A binder has to make up for the water it displaces, which is demanding on a surface that mixes hydrophobic side chains with polar groups and exposed backbone. The target here, a DUF861 domain-containing protein from a Gammaproteobacteria bacterium, presents such a mixture across several strands and loops. Its partner is a helical minibinder of 74 residues. All structures and changes in binding described here come from computation, not experiment.

The target sequence is: MAMKYFNKAQSKEISSLNIDGINAFLQDTVASENEAAPISGGFFRMEAGNPLEYTYSYDECKIMLEGEMSLTEKGGETVQMKPGDVVYFDAGTTITFSSESSGTAFYVGQRKFGVL

The starting binder is: VKKKKKKKEKEFRNLKKYIRNVAKNTKDPEFKRELAKLLKKLKTPEDIEKVMEELKELMMEYGVQPGFKLYLQQ

A model of the two together, with the target as the first chain:
């Protein structure tokens, strides 16, 4: 068990999710090795394009770091995320993500590294 | 059994599409070659789980986030 340090992690390239028409980018930076209750943290970016819909199978927090991002909960509200805003999702939540320009957040989700 | 087989056939076709899309989007010729090799291993729906695990490891090796389950949701 040790501290893990990632210098300038926000400046690193975030790979595309490889979905044509949806300009979404996601890259896990780090994950815990706790098999029973893993967490994974990383960066998520939306750029202008078609919205990304996602149903969580795990709990997750996000903090907005730069730009803007619209989040719509299925059957619920739409929120406009600005830098410093925090959002939380229970497993089972369906969210639609979009941006008219670009927005980047850091997340921590209760899942293994690389699992989406 | 018929419904399970049909779901596996859909997953099989979508996994092939996903691998091709990842290969189309990368500029790394070695990654393209490895993806092409992996695609050849995906011959029947019974290959899905093994190929998905190999794909995940390969993508992480080349610094690309795996996202097939998210891809299927779209």

The binder's first helix meets target Asn18 and Asp20, and its third reaches target Phe113. In the loop that follows, binder Gln65 hydrogen bonds to target Ser15 and Asp28, and the fourth helix then lies against target Leu17, Ile19, Tyr54 and Leu116. Each mutant is made from the running best, initially this design, and compared with it. Mutations always refer to the binder.

The first mutant combines Val64 to Ser with Gln74 to Arg. Val64, in the loop, grazes target Ser15, Asn18 and Gln27, while the terminal Gln74 rests on target Ile19 and Ile22 and hydrogen bonds to the backbone of Glu53. Predicted affinity falls sharply, and the binder cannot be placed reliably. A charge beside two isoleucines may be costly, but either mutation could be responsible.

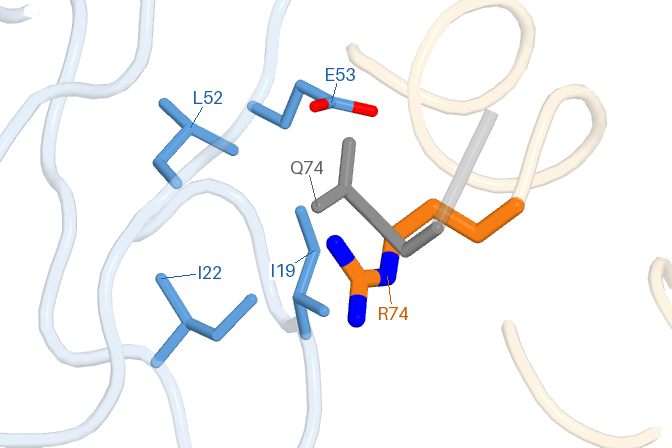
Gln74 to Arg is shown near target Ile19, Ile22, Leu52 and Glu53, with the old side chain gray, the new one orange and target residues blue. Here and below, any dashes link polar atoms that lie close in one sampled model; the text follows the consensus of the predictions, so the two can differ.

Asn25 to Gln comes with Gln73 to Asn. In helix 1, Asn25 hydrogen bonds to target Asn18; in helix 4, Gln73 lies against target Tyr54 and bonds to the backbone of Thr55. This mutant ranks far lower, with no dependable binding geometry. Both mutations keep the amide but change its reach, so one or both hydrogen bonds may need the original length.

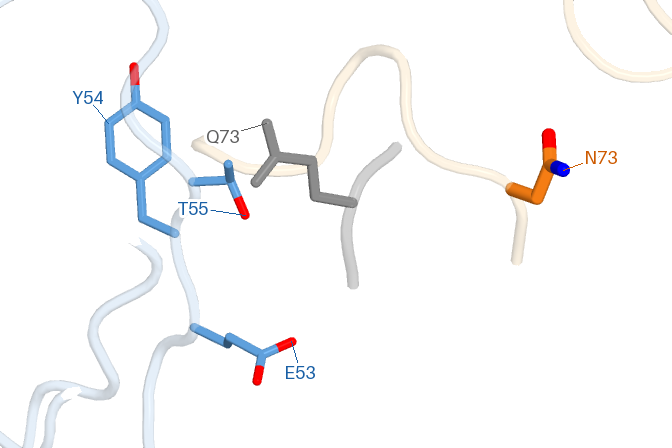
Gln73 to Asn, laid onto the earlier design's pose, is shown with target Glu53, Tyr54 and Thr55.

Lys56 to Arg alters a helix 3 residue that brushes target Phe113, Gly114 and Val115. The rank is essentially unchanged, and the mutation is not kept. Arginine settles against target Gly114 and Val115, and binder Pro66 meets Gly114, so added contact need not improve the prediction.

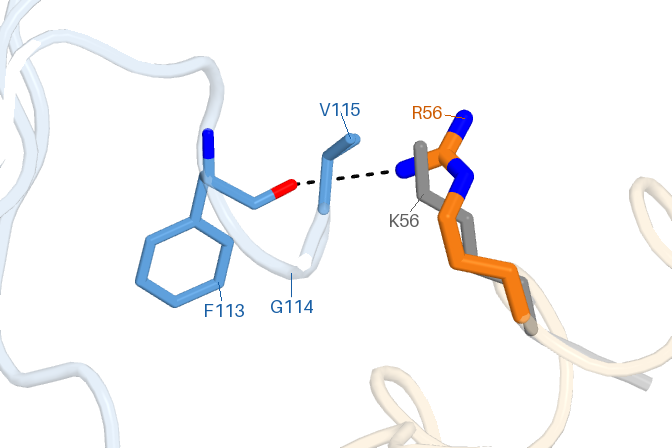
Lys56 to Arg is shown beside target Phe113, Gly114 and Val115.

Gly67 to Ser is paired with Leu70 to Ser. Gly67, in the loop, just reaches target Leu116, whereas Leu70, in helix 4, nestles among target Leu17, Leu52 and Tyr54. The pair is predicted to weaken binding, and the placement becomes uncertain. Losing leucine from a hydrophobic cluster is a plausible cause, though neither mutation is tested alone.

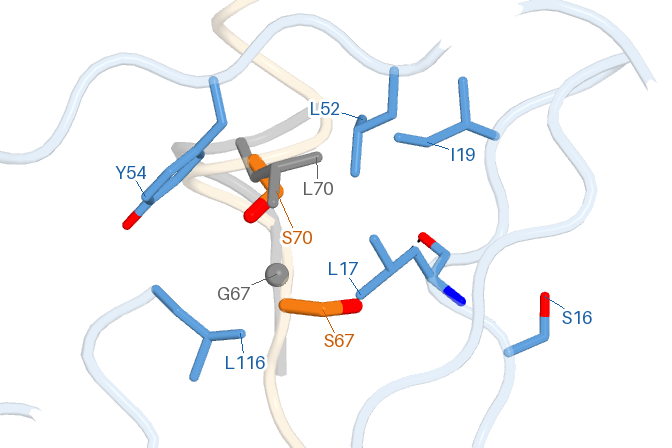
Leu70 to Ser and Gly67 to Ser are shown with target Leu17, Leu52, Tyr54 and Leu116.

Tyr71 to Asp replaces a helix 4 ring that leans on target Ile19. The mutant is far inferior by the score and yields no trustworthy complex. A carboxylate is expensive to strip of water, and isoleucine probably offers it nothing in return.

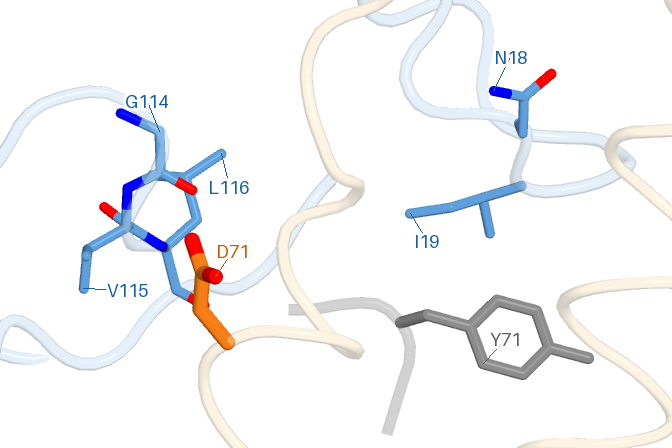
Tyr71 to Asp, laid onto the earlier design's pose, is shown near target Asn18 and Ile19.

Lys69 to Glu reverses the charge of a helix 4 residue lying against target Leu116. Predicted affinity rises, making this the running best. Glutamate only skims Leu116, but binder Leu70 shifts its contact from target Leu52 to Leu116, and binder Gln74 picks up Leu52. No new salt bridge appears, so the benefit may be indirect: a negative charge near the start of a helix often stabilizes it.

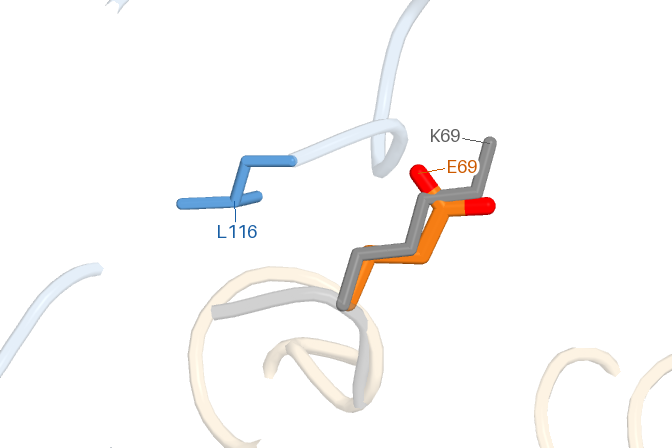
Lys69 to Glu is shown next to target Leu116.

Lys56 to Arg returns, now with Gly67 to Ala. In the running best, Lys56 has no persistent target contact and Gly67 lightly touches target Leu116. The mutant ranks higher, and both mutations are carried forward. Arg56 hydrogen bonds to the backbone of target Gly114 and contacts Val115, while Ala67 sits against Leu116. Binder Pro66 meets Gly114, and the backbones of binder Phe68 and Glu69 bond to that of Leu116. Alanine may steady the loop while arginine holds the target's tail. Arginine alone was neutral earlier, but that design lacked Glu69, so the credit cannot be divided.

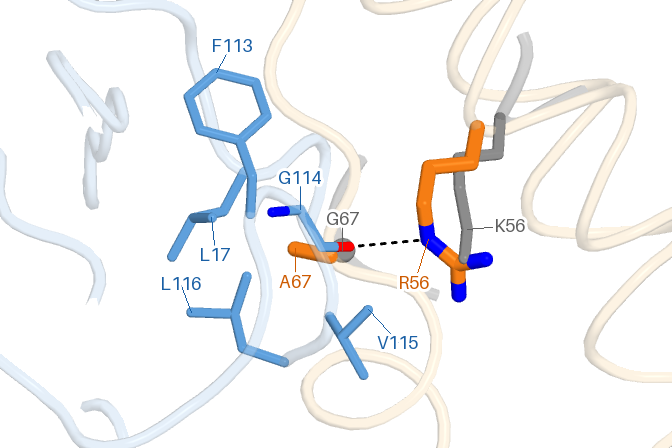
Lys56 to Arg and Gly67 to Ala are shown with target Leu17, Phe113, Gly114, Val115 and Leu116.

Ala67 to Leu enlarges the side chain that now abuts target Leu116. This is predicted to weaken binding greatly, and no clear docking emerges. The space probably accepts a methyl group but not a branched chain.

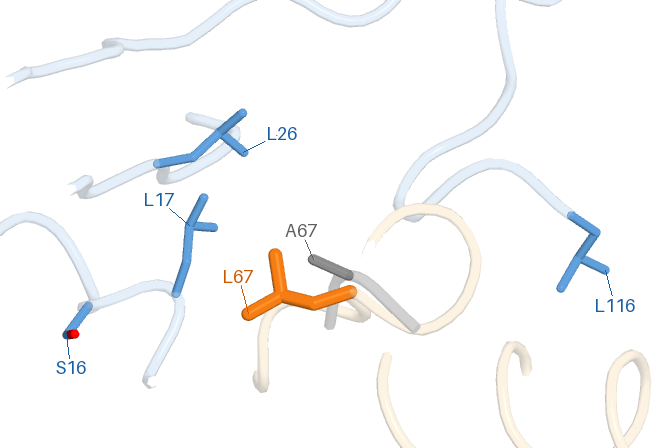
Ala67 to Leu is shown among target Ser16, Leu17, Leu26 and Leu116.

Lys50 to Glu reverses a charge in helix 3 that has no lasting contact with the target. Predicted affinity holds level, and Lys50 stays. Glutamate makes no steady contact either, which suggests that extra negative charge does not help just anywhere.

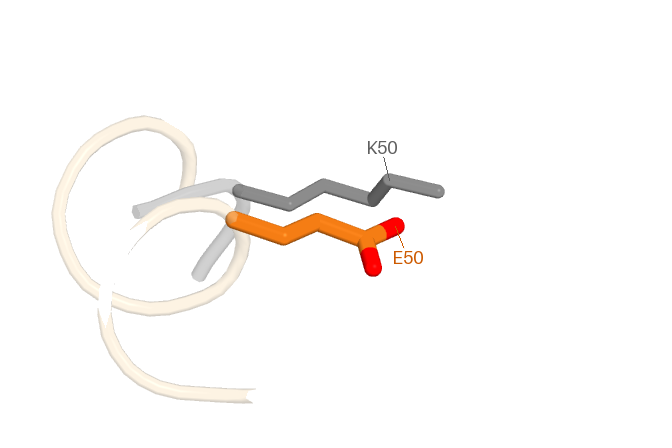
Lys50 to Glu is shown with no target residue close enough to be drawn.

Tyr71 to Leu changes a residue that, in the running best, only glances off target Asn18 and Ile19. The mutant ranks much lower. Leucine does contact Ile19, yet binder Ala67 and Phe68 lose their hold on target Leu116, and binder Gln74 leaves Ile19. Since aspartate also fared badly, the ring may help position this whole segment in a way that hydrophobicity alone cannot.

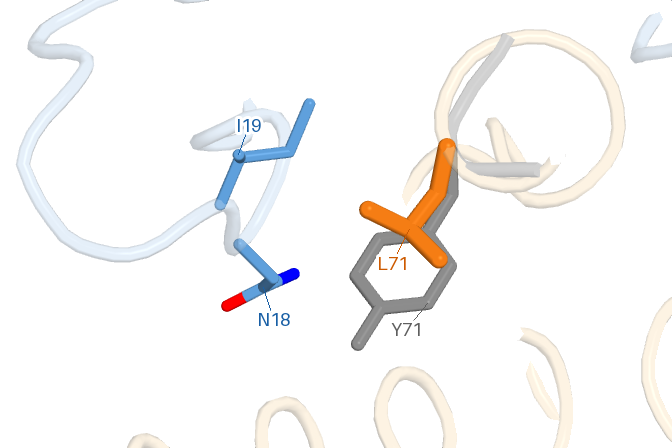
Tyr71 to Leu is shown beside target Asn18 and Ile19.

Arg56 to Leu is combined with Pro66 to Thr. Arg56 bonds to the backbone of target Gly114 and touches Val115, while Pro66, in the loop, rests on Gly114. By the score, the mutant is inferior. Both new residues still touch Gly114, but leucine cannot supply the hydrogen bond, and binder Gln65 loses its bond to target Ser15. The missing donor, a looser loop or both could explain the drop.

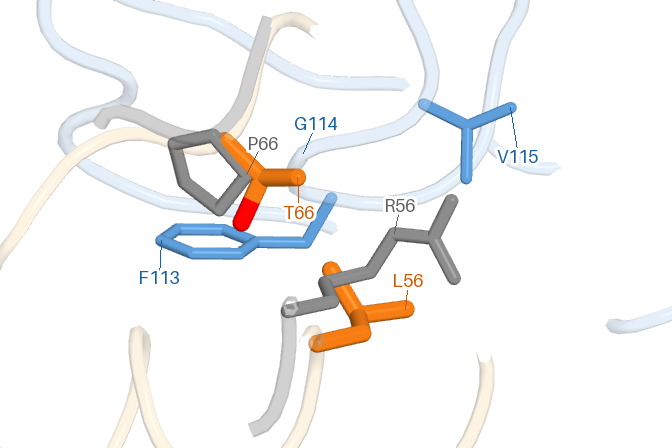
Arg56 to Leu and Pro66 to Thr are shown with target Phe113, Gly114 and Val115.

Glu69 to Pro affects a residue that touches target Leu116 and bonds to it backbone to backbone. Predicted affinity falls. Proline retains only slight contact, the backbone bonds from binder positions 68 and 69 disappear, and Ala67 leaves Leu116. Proline lacks a backbone NH and restricts the chain, which likely disrupts this pairing.

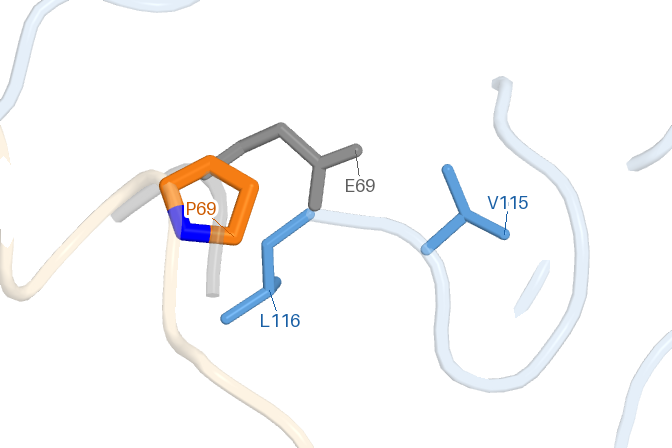
Glu69 to Pro is shown near target Val115 and Leu116.

Gln74 to Trp puts a large ring where glutamine touches target Ile19 and bonds to the backbone of Glu53. The mutation is predicted to weaken binding severely. Tryptophan keeps both interactions and adds target Ile22 and Leu52, but binder Leu70 loses Leu17, and binder Ala67 and Phe68 lose Leu116. The bulky end seems to gain its own contacts by displacing more valuable ones.

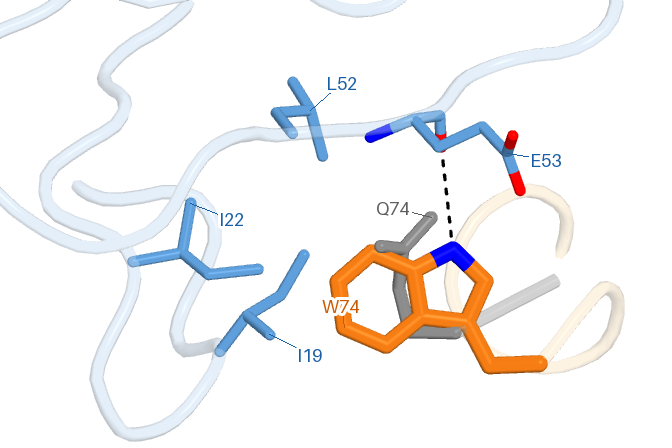
Gln74 to Trp is shown with target Ile19, Ile22, Leu52 and Glu53.

Pro66 to Leu removes the loop proline resting on target Gly114. This mutant ranks lower. Leucine makes only faint contact with Gly114 and Leu116, binder Arg56 loses its bond to Gly114, and binder Met60 leaves target Phe113. Proline's rigidity probably keeps the loop and helix 3 aligned with the target's tail, consistent with the threonine mutant.

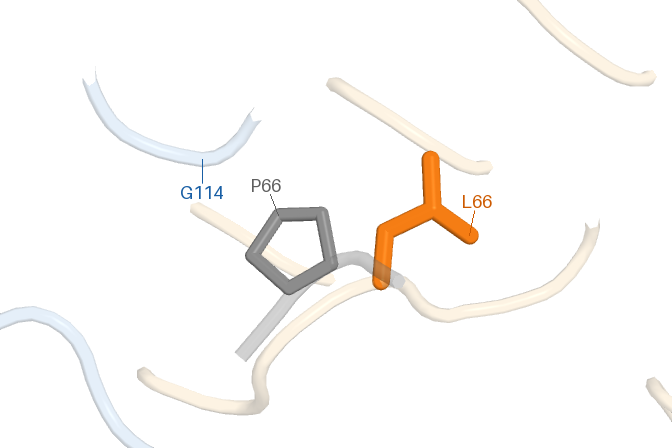
Pro66 to Leu is shown next to target Gly114.

Glu69 to Ser accompanies a repeat of Gln74 to Trp, changing the residues that bond to the backbones of target Leu116 and Glu53, respectively. Predicted affinity drops steeply, and the binder's position is left in doubt. Tryptophan alone was already very costly, so this says little about serine.

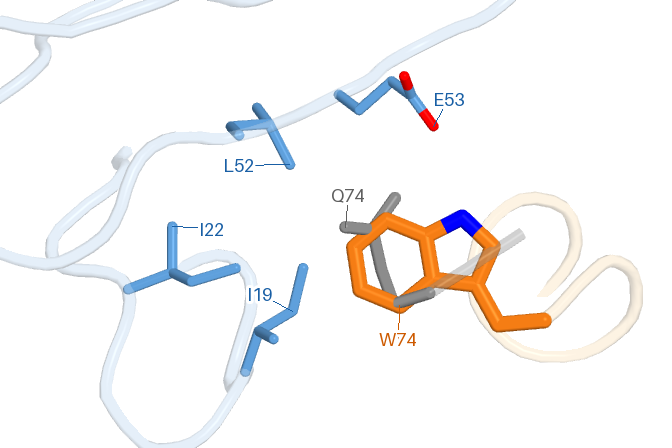
Gln74 to Trp is shown in this double mutant with target Ile19, Ile22, Leu52 and Glu53.

Val22 to Met lengthens a helix 1 side chain that sits against target Asn18. The result is inferior by the score. Methionine scarcely reaches Asn18, and binder Asn21 loses a hydrogen bond to that residue's backbone. Compact valine probably lets the helix approach more closely.

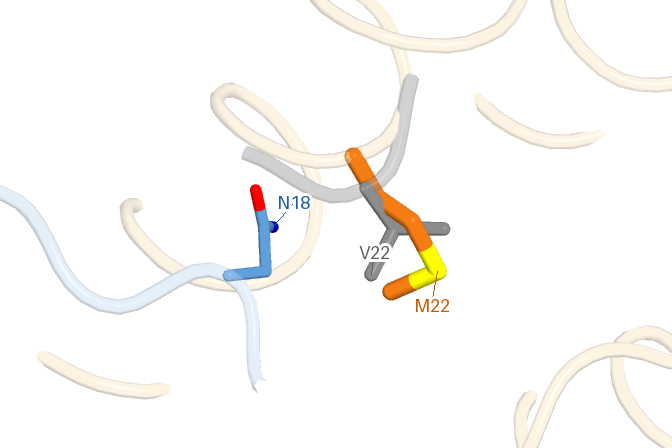
Val22 to Met is shown beside target Asn18.

Met60 to Leu alters the helix 3 residue that contacts target Phe113. It is predicted to strengthen binding and is kept. Leucine preserves that contact, while the backbone of binder Gly63 gains a hydrogen bond to target Gln27 and binder Gln65 regains contact with Leu116. A less flexible hydrophobic side chain may seat the adjoining loop better.

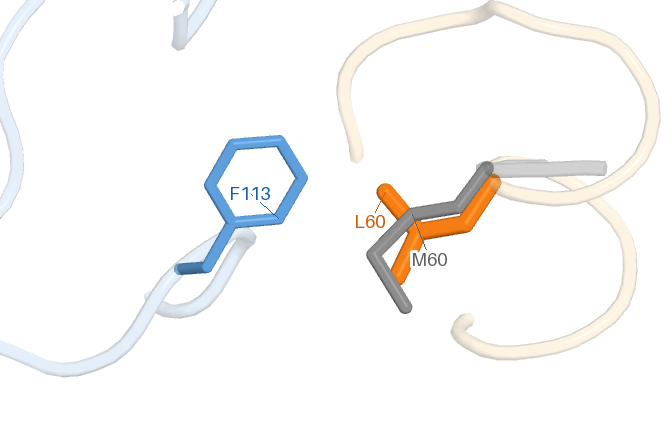
Met60 to Leu is shown against target Phe113.

This mutant is the overall best, carrying Lys56 to Arg, Met60 to Leu, Gly67 to Ala and Lys69 to Glu. It ranks far higher than the starting design, and its interface is predicted with confidence.

Its sequence is: VKKKKKKKEKEFRNLKKYIRNVAKNTKDPEFKRELAKLLKKLKTPEDIEKVMEELRELMLEYGVQPAFELYLQQ

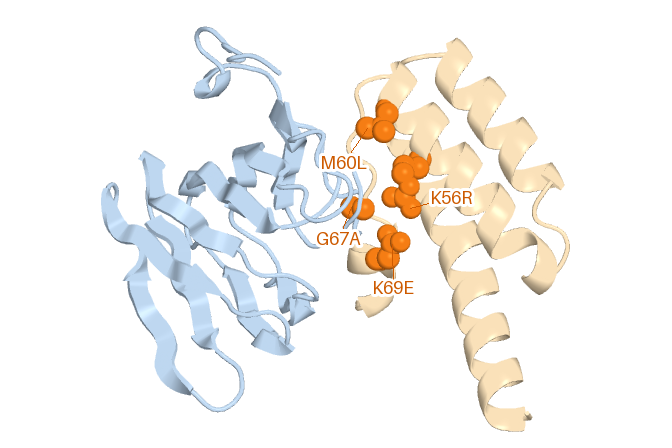
The final complex is shown with the target pale blue, the binder pale orange and the side chains that differ from the start as orange spheres.

The predictions favor a binder that fits closely around the target's tail, from Phe113 to Leu116. On the binder, that means leucine at 60, rigid proline at 66, small alanine at 67, and glutamate at 69 with its backbone free to hydrogen bond. Arginine at 56 adds a bond to target Gly114, though its separate value is uncertain.

Elsewhere, the favored design keeps hydrophobic Leu70 against target Leu17 and Tyr54, aromatic Tyr71 by Ile19, and compact Val22 by Asn18. Binder Asn25, Gln73 and Gln74 supply hydrogen bonds, and Gln65 and the Lys24 salt bridge to target Asp20 persist, although these last two were never varied. The predictions argue against bulk at 67 or 74, a longer chain at 22, proline at 69, and giving up Pro66 or Tyr71. Above all, they disfavor gaining a local contact at the cost of the backbone pairing with target Leu116.